# Nanobody variants against trafficking protein particle complex subunit 2-like protein

The target was trafficking protein particle complex subunit 2-like protein from Dictyostelium discoideum.

Target sequence: MKKIVCVAIVGKGNNPLFIQDFSSSITDENKLKLHYIVHCSLDIIEDKPGSNKKLPSDMYLGLLYPTEDYKVYGYLTNTKIKFIIVVLDTSDIKDSDLKLFFKRLQTLFINTTSNPFYKPNSKVESKKFLQEVTNLVPSL

Starting nanobody, numbered sequentially along the chain: QLQLVESGGGLVQAGGSLRLSCTASGSTDVMGWFRQGPGKEREFVAYIFVSDGSTYYADSVKGRFTISRDNAKNTLYLQMNSLKSEDTAVYYCAALSKSTSLRFVWGKGTRVTVSS

Structure prediction before any mutation:
């Protein structure tokens, strides 16, 4: 059973780079709801105290907020790329597992965006990347 | 209770234009348009975030439709240009907010028919 219902990657300028729905219900209504949740998360991430003294490796933001049906978790890179995952509210997930998931997701993102044909700050539309993220989702 | 009231549907020739309106009775965070054509599932058309005015469009309508909002009147608009027969559908206004517990509020719909 998939715990993750959405994975989002948002660029430095708060522009969506990747948003993928992994829920059992793949409707346009649900896609808008998930996009709204991601949009709300950006304000929360920007309100988190910036800890400029911390090393880049300590960028897990934890639970950004719960909703009625979901929990939303965040991860911020030193280049201001935002990683957001939305999980079922009934999920019982350890912080250590979330940190590992975010680090693996970041590795996939870096590998895809290091391609010389990738235009910086553009949507990630690689089928290979989508498959890699899809394969990663059940590991949580 | 938040209510959405659409208007502006009708019959229009292909290549023509039509503007839909939707007035909300209360606060919204995102508003949008969905449509359902004959024998088809309801599909996304466009939406707008109230806070920053960011807009998003289905690929099938990009460049032809423009979503906008009058904040003072709490009214959503959809300007539809270069209409095609494929645009024939019932168009539904939809909204989300924190006050609706992330549940959609839907209008009753307004019918658009594009004739050849």
């Amino acid at each position: 059973m998939k715990k993750i219902v959405c994975v989002a990657i948002v660029g430095k300028g708060n522009n969506p780079l990747f948003i993928q729905d992994f829920s059992s219900s793949i409707t346009d209504e649900n896609k808008l709801k998930l996009h709204y949740i991601v949009h709300c998360s950006l304000d929360i991430i920007e309100d988190k105290p910036g800890s400029n003294k911390k090393l880049p490796s300590d960028m897990y933001l934890g639970l950004l907020y719960p909703t009625e049906d979901y929990k939303v978790y965040g991860y911020l890179t030193n280049t201001k790329i935002k990683f957001i995952i939305v999980v079922l509210d009934t999920s019982d997930i350890k912080d250590s597992d979330l940190k590992l998931f975010f680090k693996r997701l970041q590795t996939l993102f870096i590998n895809t965006t290091s391609n010389p044909f990738y235009k910086p700050n553009s949507k990630v539309e690689s089928k290979k990347f989508l498959q890699e993220v899809t394969n990663l989702v059940p590991s949580l | 209770q938040l209510q959405l009231v659409e208007s502006g549907g009708g019959l229009v020739q292909a290549g023509g234009s039509l503007r839909l309106s939707c007035t909300a009775s209360g606060s919204t965070d995102v508003m949008g348009w969905f449509r359902q054509g004959p024998g088809k599932e309801r599909e996304f058309v466009a939406y707008i975030f109230v806070s920053d005015g960011s807009t998003y469009y289905a690929d099938s309508v990009k460049g032809r439709f423009t979503i906008s909002r009058d904040n003072a009147k709490n009214t959503l608009y959809l300007q539809m240009n270069s209409l095609k027969s494929e645009d024939t559908a019932v168009y539904y206004c939809a909204a989300l907010s924190k006050s609706t517990s992330l549940r959609f509020v839907w209008g009753k719909g307004t019918r658009v028919t594009v004739s050849s």

All structures and binding effects described here were computed, not measured.

## Step 1: L to I at position 96, F to I at position 104

The modeled mutations were L to I at position 96 and F to I at position 104, and together they appeared to enhance binding greatly. Binder L96 had rested against target K33 and Y36, and I96 added L32. Binder F104 had touched target E29 and L32, and I104 added K33.

The branched isoleucines probably fitted this helix more snugly, although neither could be credited alone. Elsewhere, binder V30 reached target L32 and binder Y56 reached target P16, while binder R103 lost its salt bridge to target E68. This variant became the baseline.

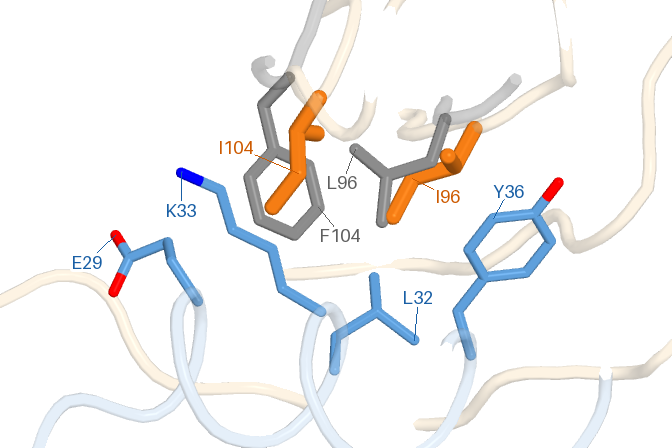
L to I at position 96 and F to I at position 104, with old side chains gray, new ones orange, and target E29, L32, K33 and Y36 blue. Throughout, dashed lines are the polar contacts of just the one model drawn; the text follows the consensus of the predictions, so the two can differ.

## Step 2: S to L at position 54

With S to L at position 54, affinity was estimated to be lower than the baseline's. The serine had only grazed target H39, whereas leucine leaned on target P16. However, binder Y56 lost its own contact with P16, binder F49 left target H35, and binder S51 lost a hydrogen bond to H39. The larger side chain may have displaced more useful neighbors, and serine stayed.

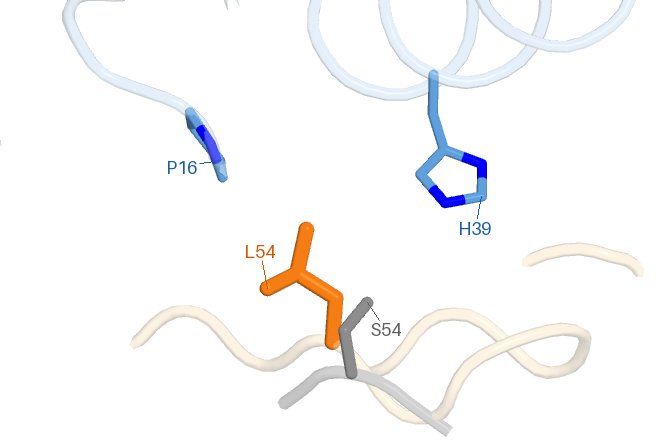
S to L at position 54, with target P16 and H39.

## Step 3: S to W at position 97, I to H at position 104

The variant assessed here had S to W at position 97 and I to H at position 104, and its predicted binding was far weaker than the baseline's. Binder S97 had just brushed target Y36, while binder I104 had sat against target E29, L32 and K33. The variant could not be placed reliably, so its contacts were unknown. A polar histidine might have spoiled the packing, or tryptophan might have crowded the loop. Neither was kept.

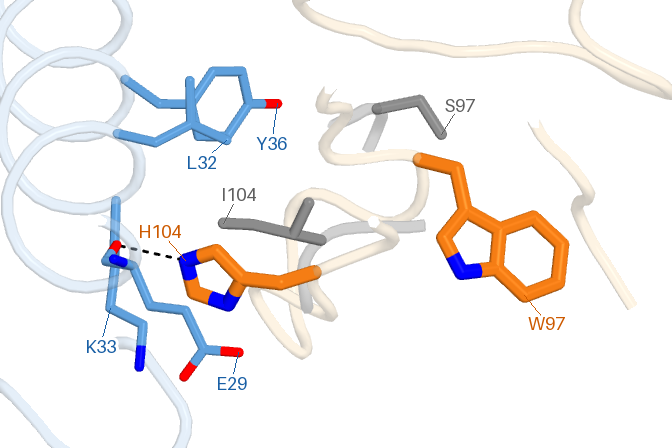
S to W at position 97 and I to H at position 104, with target E29, L32, K33 and Y36.

## Step 4: Y to V at position 47, F to N at position 49

Relative to the baseline, Y to V at position 47 with F to N at position 49 was predicted to strongly disfavor complex formation. Binder Y47 had covered target L32 and H35 and hydrogen-bonded to the latter. Binder F49 had spanned target H35, Y36 and H39. No dependable binding mode emerged, plausibly because the smaller side chains left too much of the helix uncovered. The baseline stood.

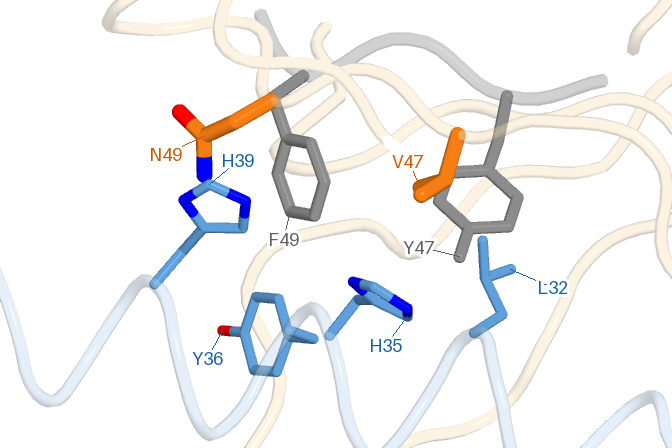
Y to V at position 47 and F to N at position 49, with target L32, H35, Y36 and H39.

## Step 5: F to S at position 49, Y to I at position 56

Introducing F to S at position 49 and Y to I at position 56 sharply decreased predicted affinity. Binder F49 had met the rings of target H35, Y36 and H39, and binder Y56 had met target P16 and H35. The new complex was too uncertain to interpret, and both mutations were dropped. As in step 4, F49 had given way to a small polar residue, which suggested that its ring mattered, though neither step isolated it.

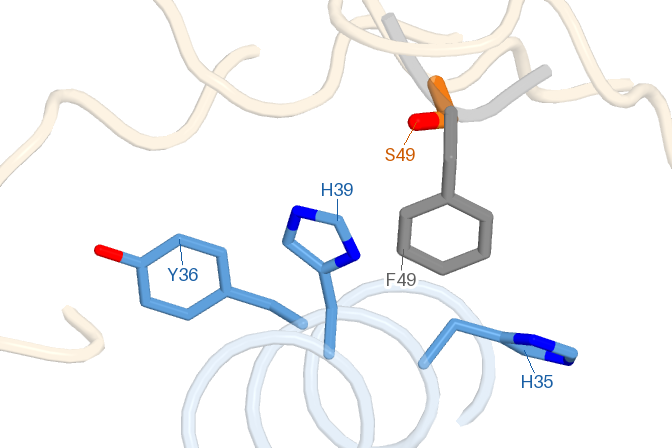
F to S at position 49, with target H35, Y36 and H39.

## Step 6: Y to M at position 47, Y to Q at position 56

Modeled together, Y to M at position 47 and Y to Q at position 56 appeared to enhance binding slightly. Binder M47 still lay against target L32 and H35 without tyrosine's hydrogen bond, so a flexible hydrophobic side chain seemed sufficient. Binder Q56 kept target H35 but lost P16.

Elsewhere, binder F44 reached target K31, binder S99 gained a backbone hydrogen bond with target Y36, and binder D52 replaced S51 in hydrogen bonding to target H39. Both mutations entered the baseline.

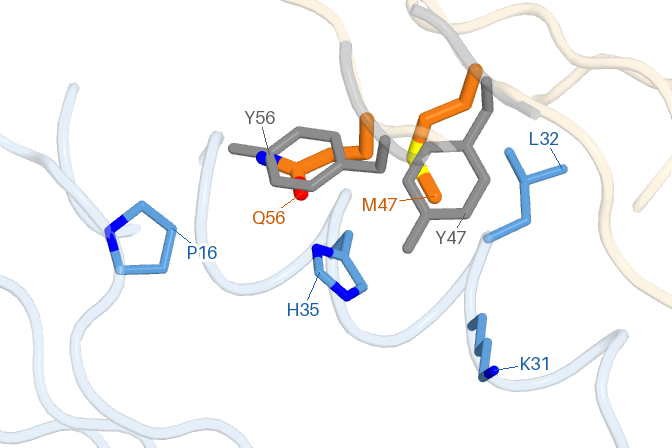
Y to M at position 47 and Y to Q at position 56, with target P16, K31, L32 and H35.

## Step 7: D to Q at position 52, S to Y at position 99

With D to Q at position 52 and S to Y at position 99, estimated affinity was far below the baseline's. Binder Q52 touched target H39 but lacked aspartate's hydrogen bond. Binder Y99 made no lasting contact, giving up serine's backbone hydrogen bond to target Y36 and its packing with Y36 and Y65.

Binder T100 and S101 also let go of target E68, suggesting that the loop had shifted. A salt bridge gained between binder R42 and target E29 evidently did not compensate, and the pair was discarded.

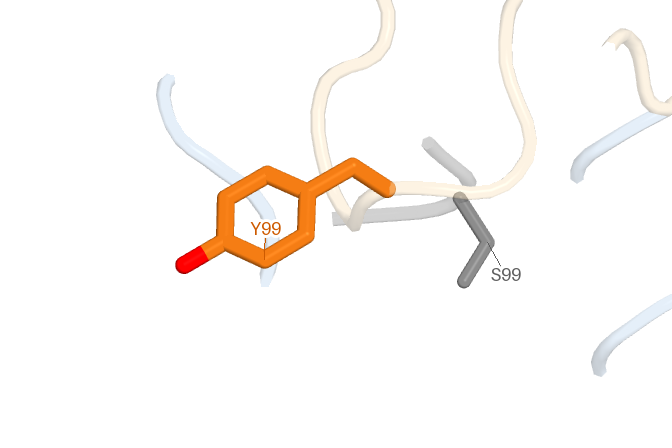
S to Y at position 99, with the old binder overlaid on the new pose and no target residue near enough to draw.

## Step 8: S to W at position 97, S to K at position 99

For the variant with S to W at position 97 and S to K at position 99, computed binding was on par with the baseline's. Binder W97, like serine, only skimmed target Y36. Binder K99 kept serine's contacts with target Y36 and Y65 and added C40. Binder R42 gained the salt bridge to target E29, while binder S101 lost target E68.

The baseline was unchanged. Tryptophan's being tolerated here made H104 the likelier problem in step 3, although the backgrounds differed.

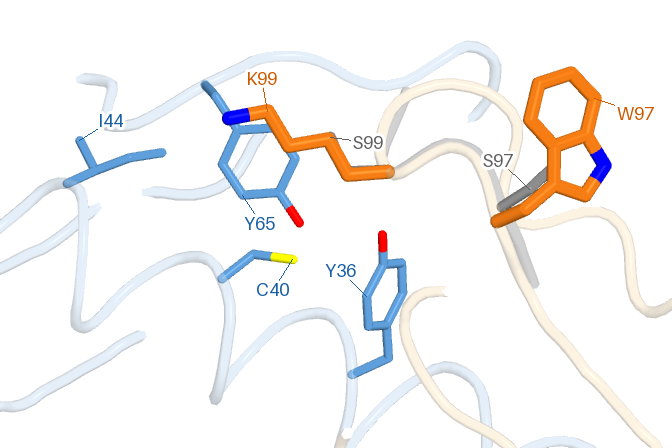
S to W at position 97 and S to K at position 99, with target Y36, C40, I44 and Y65.

## Step 9: Q to Y at position 56

Relative to the baseline, Q to Y at position 56 was predicted to slightly favor complex formation. Glutamine had touched only target H35, while the restored tyrosine also reached P16. Aromatic rings pack well against proline, which may have outweighed the loss of contacts from binder S99 to target Y65 and binder S101 to target E68.

This became the baseline. It differed from the step 1 design only by M47, pointing to methionine as the useful mutation in step 6.

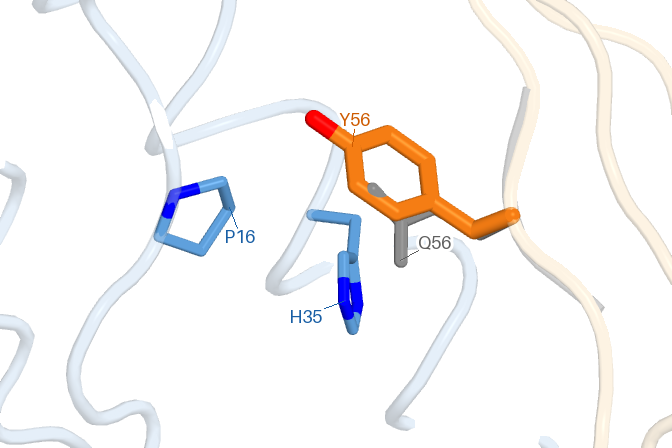
Q to Y at position 56, with target P16 and H35.

## Step 10: D to S at position 52, L to G at position 102

Introducing D to S at position 52 and L to G at position 102 greatly decreased computed affinity. In this baseline, binder D52 made only marginal contact with target H39, but binder L102 nestled among target Y36, I37, T67 and Y70. No trustworthy placement was found for the variant. Glycine would remove that hydrophobic packing and loosen the loop, though position 52 could also have contributed. Neither mutation was retained.

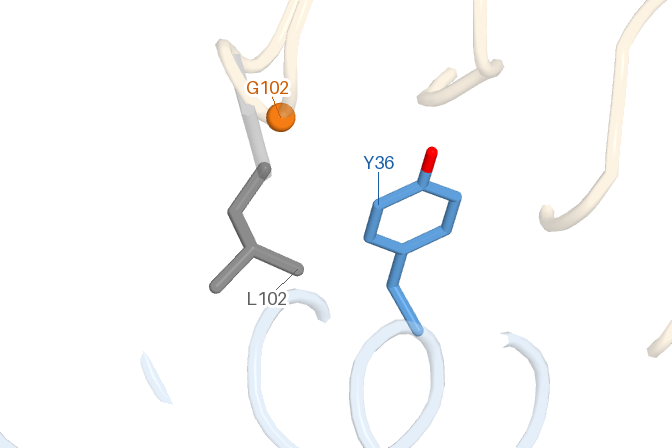
L to G at position 102, with target Y36 and the old binder overlaid on the new pose.

## Step 11: K to F at position 98

The mutation modeled here was K to F at position 98, and it appeared to impair binding severely. Lysine had scarcely touched target Y36, and the variant had no well-defined bound position, so the contacts did not explain the loss. Lysine stayed.

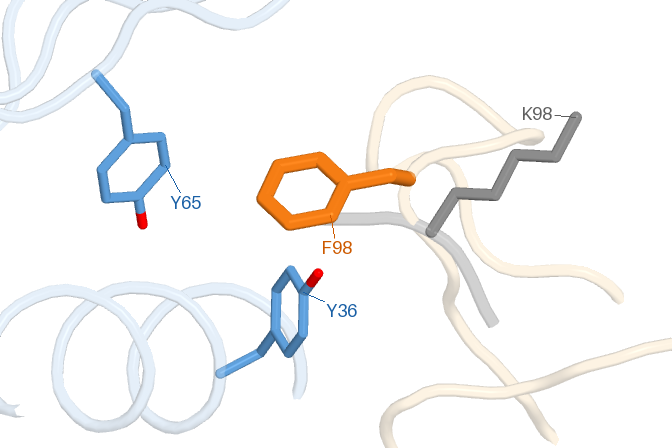
K to F at position 98, with target Y36 and Y65.

## Step 12: S to V at position 99, T to G at position 100

With S to V at position 99 and T to G at position 100, affinity was estimated to be lower than the baseline's. Binder V99 kept serine's interactions with target Y36 and added C40 and Y65. Binder G100 preserved threonine's backbone-to-backbone hydrogen bond with target E68, but binder I104 lost target E29. The local contacts did not account for the decline, although glycine might have made the loop harder to hold in shape. The baseline was kept.

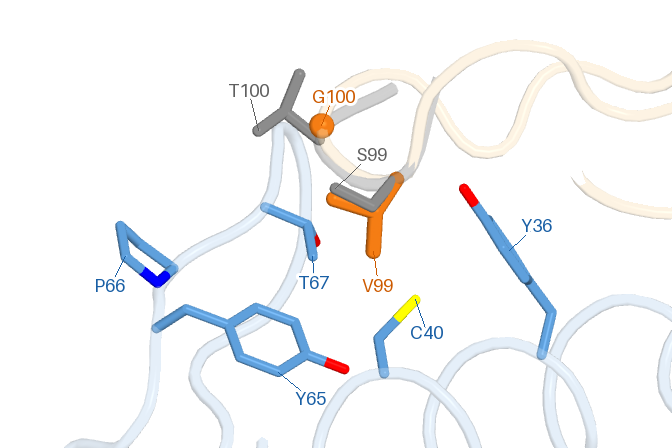
S to V at position 99 and T to G at position 100, with target Y36, C40, Y65, P66 and T67.

## Step 13: I to K at position 96, S to N at position 101

This variant combined I to K at position 96 with S to N at position 101, and its predicted binding was far weaker than the baseline's. Binder I96 had fitted against target L32, K33 and Y36, while binder S101 hardly reached target E68. The new geometry was unreliable. A positive charge in a hydrophobic contact beside target K33 seemed the likelier cause, but it was not tested alone. Both mutations were rejected.

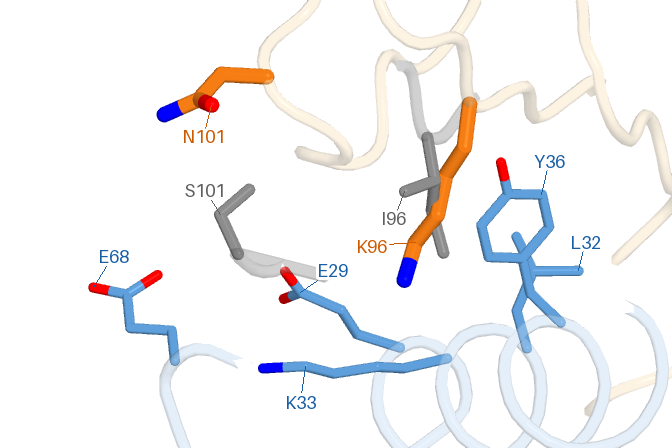
I to K at position 96 and S to N at position 101, with target E29, L32, K33, Y36 and E68.

## Step 14: D to L at position 52

Relative to the baseline, D to L at position 52 was predicted to strongly disfavor complex formation. No convincing bound arrangement emerged, and aspartate's faint contact with target H39 did not explain so large an effect. Its carboxylate may have supported the loop's shape or complemented the histidine, which would also fit the losses in steps 7 and 10. Aspartate stayed.

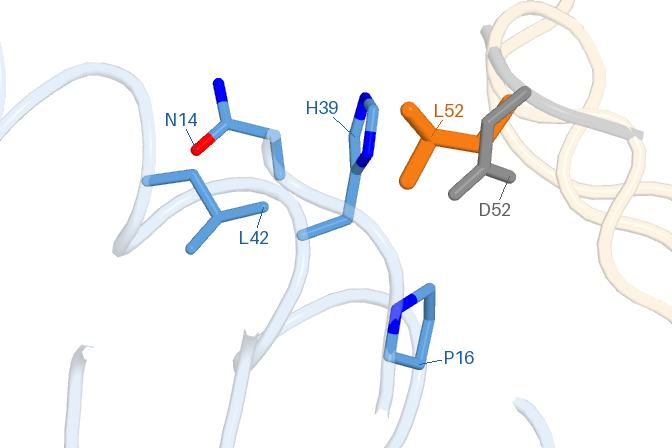
D to L at position 52, with target N14, P16, H39 and L42 and the old binder overlaid on the new pose.

## The resulting design and the target's preferences

The step 9 variant was best overall, with predicted binding far stronger than the start's. It carried Y to M at position 47, L to I at position 96 and F to I at position 104.

Final sequence: QLQLVESGGGLVQAGGSLRLSCTASGSTDVMGWFRQGPGKEREFVAMIFVSDGSTYYADSVKGRFTISRDNAKNTLYLQMNSLKSEDTAVYYCAAISKSTSLRIVWGKGTRVTVSS

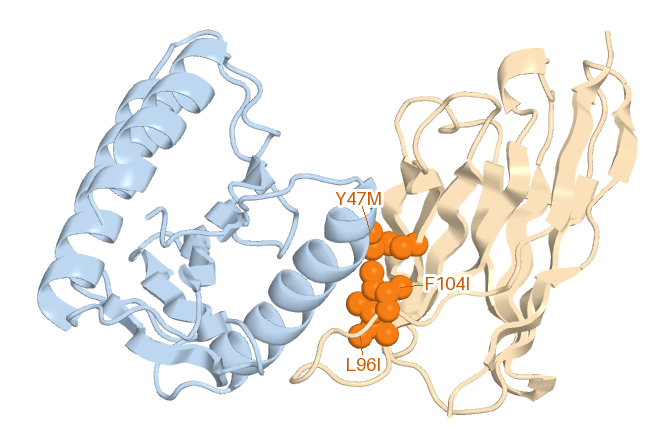
The whole final complex, with the target pale blue, the binder pale orange, and side chains that differ from the start as orange spheres.

The predictions favored hydrophobic coverage of the target helix around L32, H35 and Y36. On the binder, that meant branched isoleucines at 96 and 104, flexible methionine at 47, aromatic rings at 49 and 56, and leucine at 102. Untested binder residues completed the interface, including V30, F34, F44 and W106 through packing, D29 through a hydrogen bond to target Y36, and R42 through a salt bridge to target E29.

Around that core, the predictions favored keeping binder D52, S54 and K98 despite their sparse contacts, along with the backbone hydrogen bonds at 99 and 100. They disfavored leucine at 52 or 54 and phenylalanine at 98. With less certainty, because the mutations came in pairs, they also argued against polar or charged residues at 49, 96 and 104, tyrosine at 99, and glycine at 100 or 102.